# A minibinder for a bacterial AraC effector-binding domain

Let's begin with the starting design, a 66-residue minibinder with four strands and a helix. It sits with its first strand along the target, a bacterial AraC effector-binding domain-containing protein.

The target sequence: MEIKKCIKSSFSVIGKEGSSNDGNGFVNKLWENANKHFNEVEFLAKKDEKGNVLGIWGLMSDFSRKFNPWKENFTRGLYLAGVEVMDDAQPPDTWIKWIVPPFEYLYIKVDNKYGEAFNYVLNYMDNNNIKLEGAVFDYNCPEENGQLYLFFPIRRL

The starting design: MIEYSIELISASPDGKEVRASYSAFEDGKLVFYVDVYLDENGKWEVADYDGISEEEAEEIVDEYFN

Backbone model:
Amino acid sequence: MEIKKCIKSSFSVIGKEGSSNDGNGFVNKLWENANKHFNEVEFLAKKDEKGNVLGIWGLMSDFSRKFNPWKENFTRGLYLAGVEVMDDAQPPDTWIKWIVPPFEYLYIKVDNKYGEAFNYVLNYMDNNNIKLEGAVFDYNCPEENGQLYLFFPIRRL
Amino acid sequence: MIEYSIELISASPDGKEVRASYSAFEDGKLVFYVDVYLDENGKWEVADYDGISEEEAEEIVDEYFN
């Protein structure tokens, strides 16, 4: 397992938004809804030079919408299941746009066991006195057939 | 076609408590999910499930999380 580091400028995601108040399974149902209706926003999706969708993101924020980790022992907050879009894209009805501020990230490819990858990054952060400065995000890479990566914001820019 | 995914739901800043979900979709329709929770002992456990048996949910946790 290899921890990588990057700086990302601000980027925009249009998706289906829900909250911890929506009940059990709400994240799974957001993805079902977003996937079923993806054709409604596909034309807004940011593409790479090969025409592949650039990124599929699971984003999290507390209720302030400033991308802080979830509150009340991380049980309360917002989730967005969506696709990275052009910065000027406007969400159609029933879709929500989040604008992620610039962050520096640690990130890791999840290639076998999810818990191993997650714990590996957190142990690295503890050993190096690095703190999370925002909520952890899911990234599914369409070019890699939906390969999961975890992004750990470590510095607000 | 059946596609599987894992979604992070929430994580504490110190990494001691984490919520995630394993999902199965058939042609874009949710077939089942298993919500999982990282406990204070570093073990992942079933928090909730739908569309499969408890035994199957526990097998998924053991295979993909522990």

On that first strand, the binder's L8 rests against the target's M60, F118 and V136, and I9 against V27 and W70. The following loop lies by the target's F74. The middle strands face the target helix carrying N28 and E32, and the binder's own helix ends near the target's Y114.

Every structure and every effect on binding here comes from computation, not experiment. Each round mutates the best design so far.

## The first two strands and their loop

Round 1 pairs S10A with E17N. Both original residues touch the target's F74, and S10 also meets W70 and hydrogen-bonds to the F74 backbone. Predicted affinity is essentially unchanged, and we keep the starting design. The packing survives without the hydrogen bond, which suggests that bond contributes little.

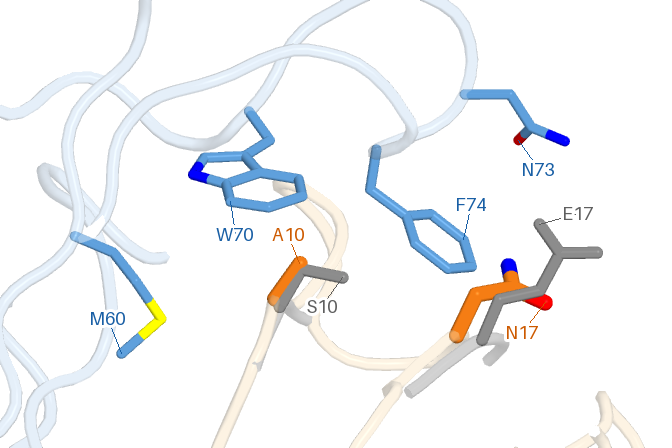
S10A and E17N, with old side chains gray, new ones orange, and the target's M60, W70, N73 and F74 blue. These views use one predicted model apiece and draw its polar contacts as dashes; the description keeps to bonds found in a majority of the models.

Round 2 tries S21Q, at a second-strand serine that hydrogen-bonds to the target's N28. The modelled interface deteriorates sharply. The binder can no longer be placed reliably, perhaps because glutamine is too long for the space serine occupies.

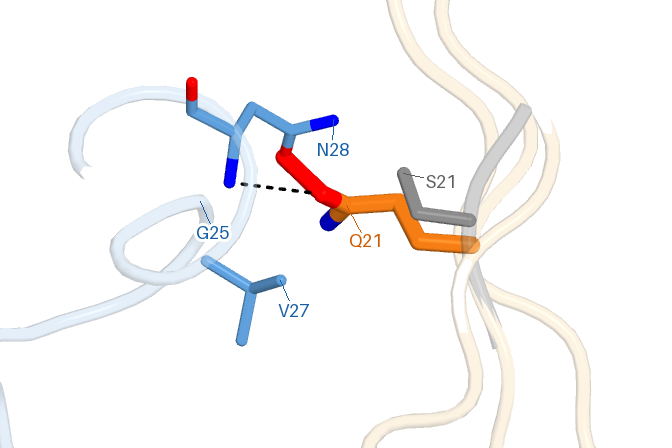
S21Q beside the target's G25, V27 and N28.

Round 3 is E7R, where a first-strand glutamate lies against the target's V27 and W31. This is predicted to strengthen binding greatly, and we carry it forward. Arginine stays on W31 and adds a hydrogen bond to the target's N140, while the binder's Y37 picks up F74. The new bond probably helps, as may removing a negative charge near the target's D138.

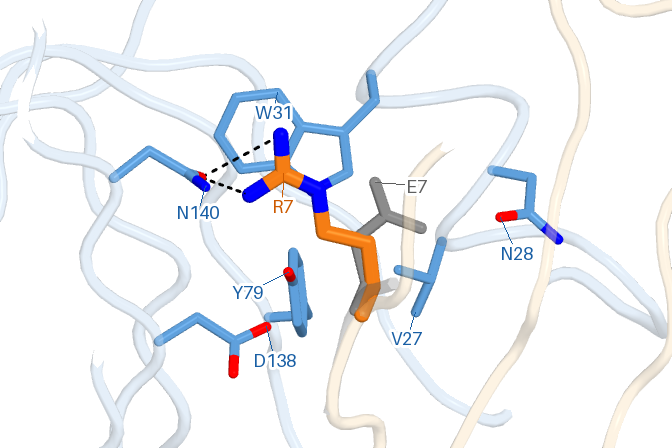
E7R among the target's V27, W31, D138 and N140.

Round 4 brings R19F to the second strand, where arginine leans on the target's F74. Predicted affinity is lower. You might expect the rings to stack, but they hardly meet. The binder's E17 and Y37 also lose F74, and P13's new contacts with the target's P69 and F74 apparently cannot compensate.

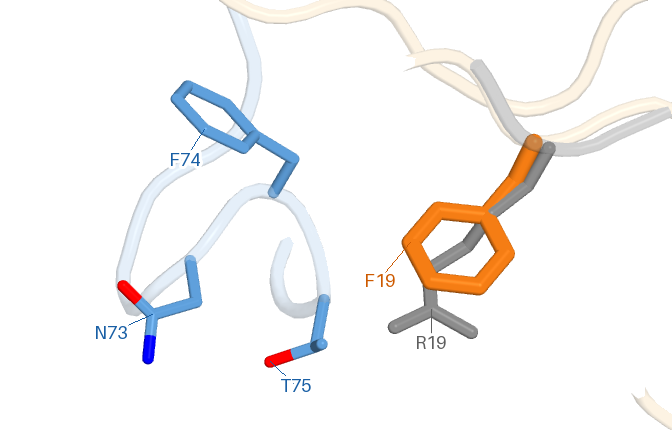
R19F near the target's N73, F74 and T75.

## The helix and the third strand

Round 5 combines E63D and F65M in the binder's helix. E63 only grazes the target's K113, and F65 rests on its Y114. The modelled interface deteriorates. Methionine keeps Y114, and backbone hydrogen bonds appear to the target's G115 and N119. The binder's P13 gains P69, while its Y37 loses F74. These mixed changes don't explain the result.

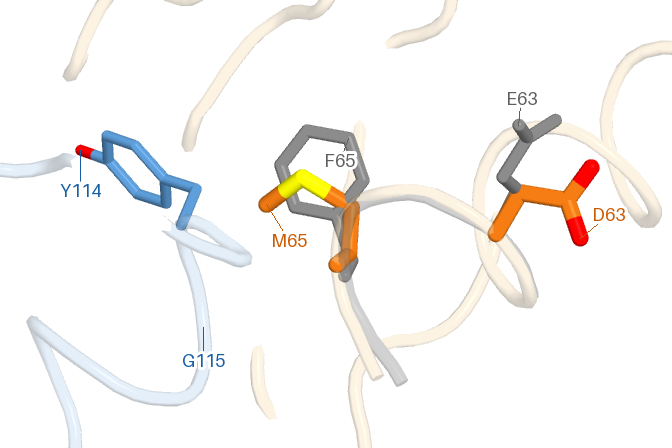
F65M and E63D with the target's Y114 and G115.

In round 6 we have D35Y and L38F on the third strand. D35 lightly touches the target's G25 and N28, and L38 its N119. Predicted affinity is far lower, and no dependable pose emerges. Either aromatic ring could be crowding the interface.

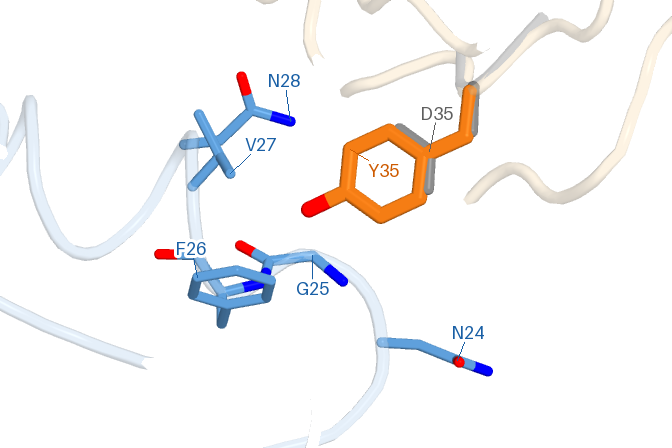
D35Y, laid onto the earlier design's pose, near the target's N24, G25 and N28.

Round 7 makes a single mutation, L30Y. The leucine sits against the target's N28, with its backbone hydrogen-bonded to E32. The change is predicted to weaken binding greatly. The backbone bond remains but the N28 packing goes, so leucine's branched shape seems to fit this helix better than a long, flat ring.

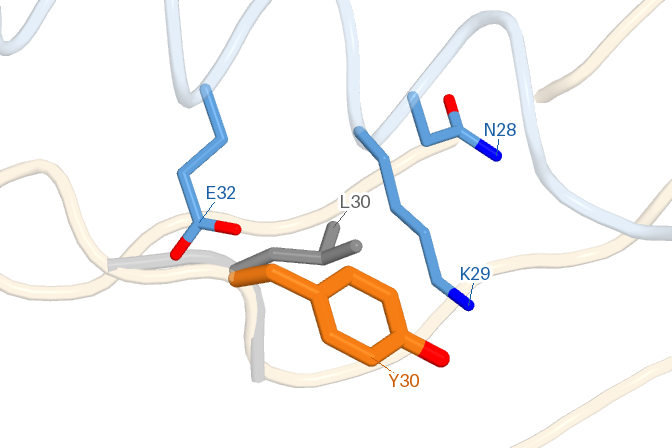
L30Y beside the target's N28, K29 and E32.

## Around the target's W31, W70 and F74

Round 8 joins I9L with K29I. The binder's I9 contacts the target's V27 and W70, while K29 just brushes E32. The modelled interface deteriorates badly. L9 keeps V27 but loses W70, the binder's Y37 leaves F74, and I29 stays marginal. That points toward isoleucine's branching being important, although the pair doesn't isolate it.

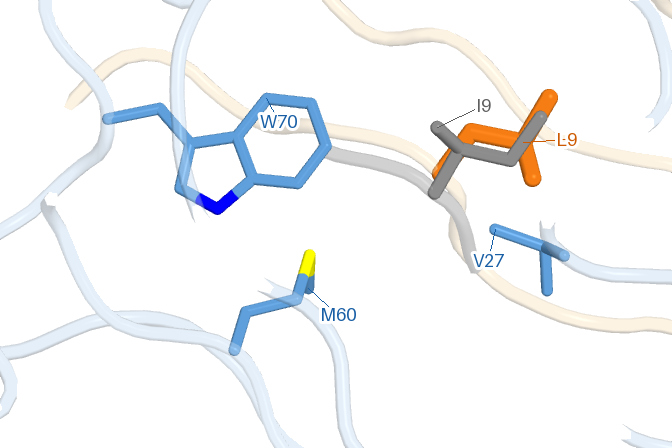
I9L with the target's V27, M60 and W70.

Round 9 returns to the arginine on the target's F74, this time with R19Q. Predicted affinity falls. Glutamine hydrogen-bonds to the F74 backbone instead of packing against the residue, and the binder's P13 gains P69. Both replacements for R19 give up its packing, which may be what arginine's long, flexible chain offers.

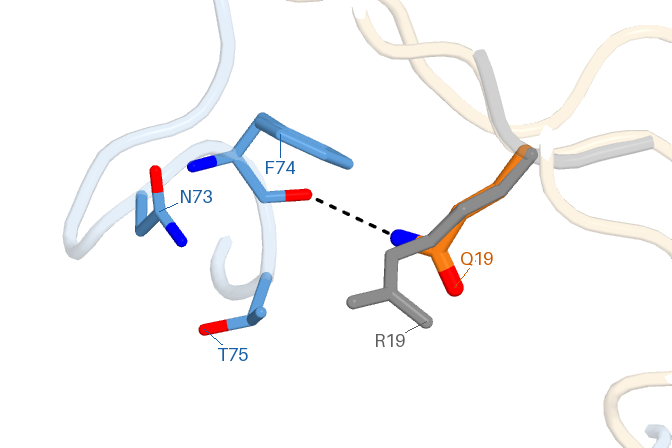
R19Q near the target's N73, F74 and T75.

Round 10 introduces R7F and L30F. R7 touches the target's W31 and bonds to N140, and L30 holds N28 and E32. Together they are predicted to weaken binding severely, leaving the pose uncertain. A ring at position 30 may fit poorly, as tyrosine seemed to, and phenylalanine cannot make arginine's hydrogen bond.

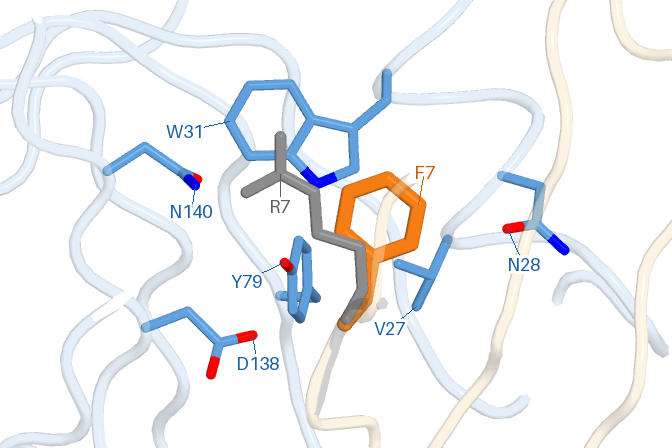
R7F among the target's W31, Y79, D138 and N140.

## The loop after the first strand

Round 11 couples S12M with L38I. S12 lies against the target's F74, and L38 scarcely reaches N119. Predicted affinity drops steeply. With no trustworthy pose we can only guess at the cause, but methionine may be too large for this part of the loop.

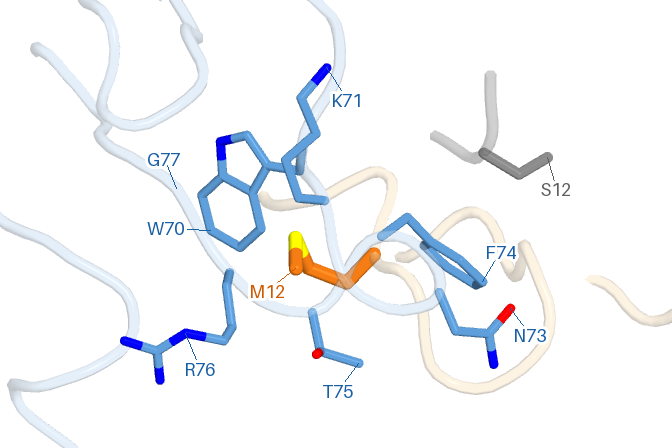
S12M, laid onto the earlier design's pose, near the target's W70, N73 and F74.

Round 12 tries G15L and D48K. The loop's G15 makes only faint contact with the target's F118, L122 and L132, and D48, on the fourth strand, hydrogen-bonds to N24. The modelled interface improves, and both mutations join R7 in the best design so far.

L15 now nestles among the target's L122, M125, L132 and F152. K48 keeps the bond to N24 and packs there too, and the binder's P13 gains P69. Covering a hydrophobic patch that glycine left open is a plausible reason, but the mutations share the credit.

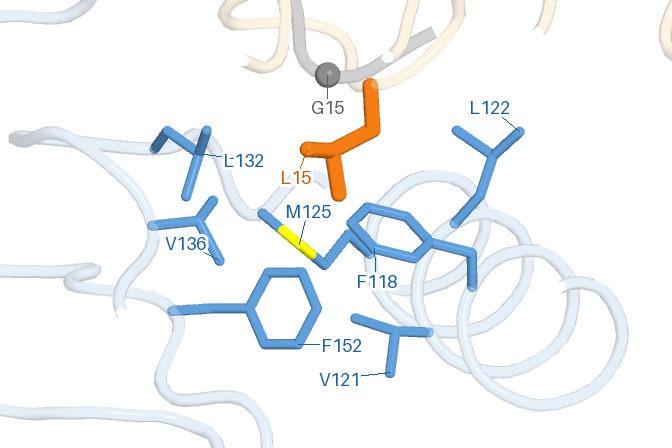
G15L among the target's F118, L122, M125, L132 and F152.

Round 13 changes only the serine beside the target's F74, with S12L. The modelled interface deteriorates drastically, and the binder has no clear placement. Taken with the methionine variant, this suggests position 12 needs a small or polar residue.

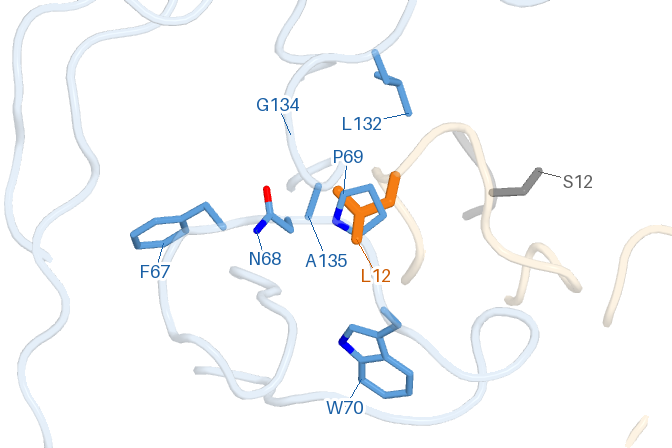
S12L, laid onto the earlier design's pose, near the target's P69, W70 and L132.

## Along the first strand

Round 14 mutates neighbours, I6Y and R7L. I6 rests on the target's Y114, while R7 now touches V27 and W31 and bonds to N140. Predicted affinity is much lower, and the pose is unresolved. Tyrosine may crowd Y114, and leucine has no polar group to offer N140.

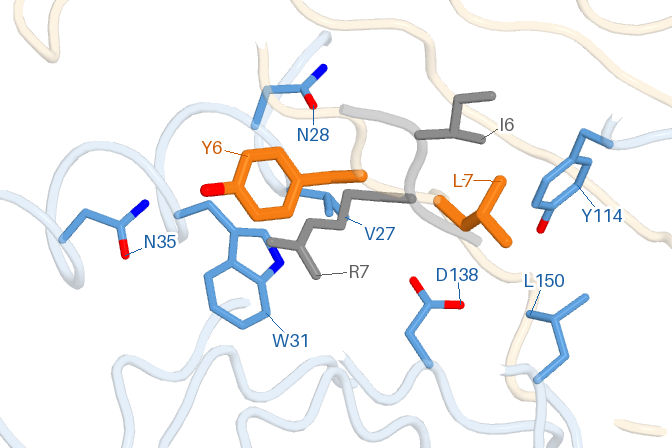
R7L and I6Y, laid onto the earlier design's pose, near the target's V27, W31 and Y114.

Round 15 pairs L8Y with K48N. L8 sits against the target's M60, F118 and V136, with its backbone bonded to D138, and K48 engages N24. The pair is predicted to weaken binding greatly. There is no reliable pose to inspect. Tyrosine's bulk and hydroxyl probably suit that hydrophobic site poorly, though K48N may contribute.

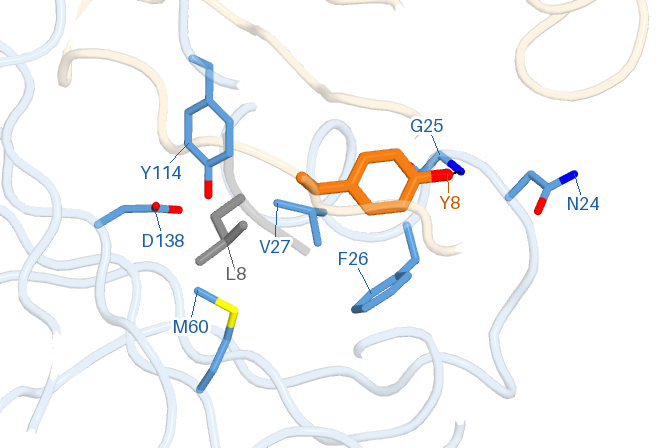
L8Y with the target's V27, M60, Y114 and D138.

Round 16 tries I6A and R7F, again replacing the isoleucine on the target's Y114 and the arginine on V27, W31 and N140. The modelled interface deteriorates. A6 still reaches Y114, and F7 lies against V27, N28 and W31, but the N140 bond is gone.

Elsewhere, the binder's S10 shifts its hydrogen bond from F74 to W70, its A11 and L15 gain F118, its S12 loses F74, and its W44 loses Y114. The added packing seems not to repay the losses.

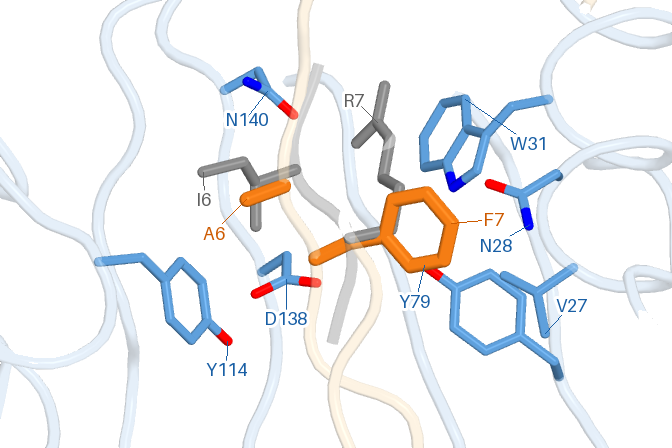
R7F and I6A with the target's V27, N28, W31, Y114 and N140.

Round 17 combines E3T with R7H. E3 has no lasting contact with the target, and R7 still meets V27, W31 and N140. Predicted affinity is higher, and we keep both mutations. Histidine gives up V27 and N140, but both packs against W31 and hydrogen-bonds to it. In the loop, D14 gains the target's K131, and L15 adds F118 and V121. A compact polar ring may suit W31 well, though an indirect effect of E3T remains possible.

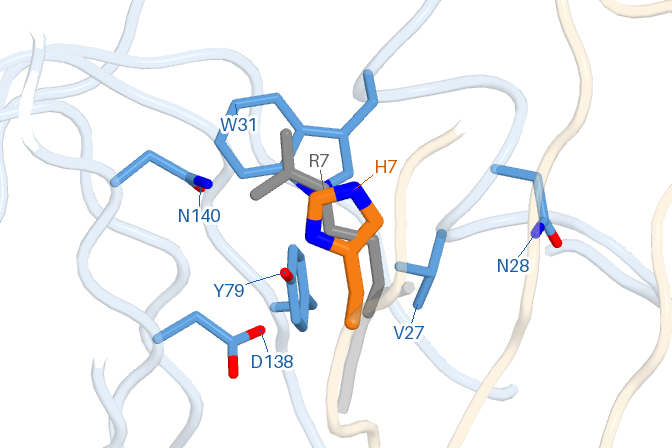
R7H among the target's V27, W31, D138 and N140.

## What this target wants

The best design overall carries E3T, E7H, G15L and D48K. Its interface is modelled with confidence, and its predicted affinity is far higher than at the start.

Its sequence: MITYSIHLISASPDLKEVRASYSAFEDGKLVFYVDVYLDENGKWEVAKYDGISEEEAEEIVDEYFN

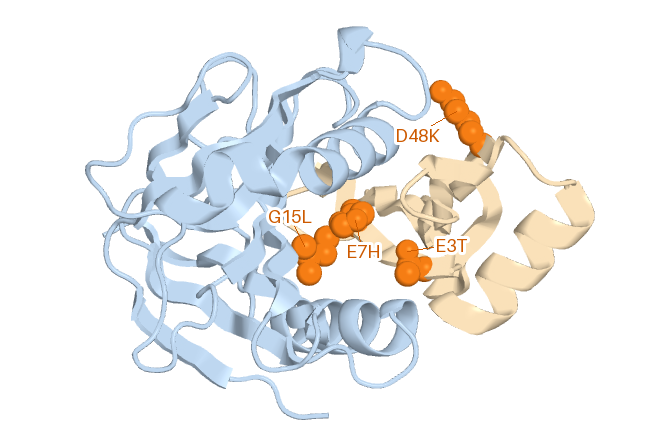
The final complex, with the target pale blue, the binder pale orange, and side chains that differ from the start as orange spheres.

So what do the predictions favor? On the binder's first strand, they favor aliphatic side chains, with L8 against the target's M60, F118 and V136, and I9 reaching both V27 and W70. Position 7 does best with histidine or arginine, which combine packing on the target's W31 with a hydrogen bond. In the loop, they favor leucine at 15 on the target's patch around L122 and F152, a gain seen together with lysine at 48 beside its N24.

They also favor keeping the binder's small serines at 12 and 21, its leucine at 30, and its arginine at 19, although that arginine's contact with F74 is absent from the final model. The things to avoid, by these predictions, are longer side chains at 12 and 21, aromatic rings at 19 and 30, and, more tentatively, tyrosine at 8 or a purely hydrophobic residue at 7.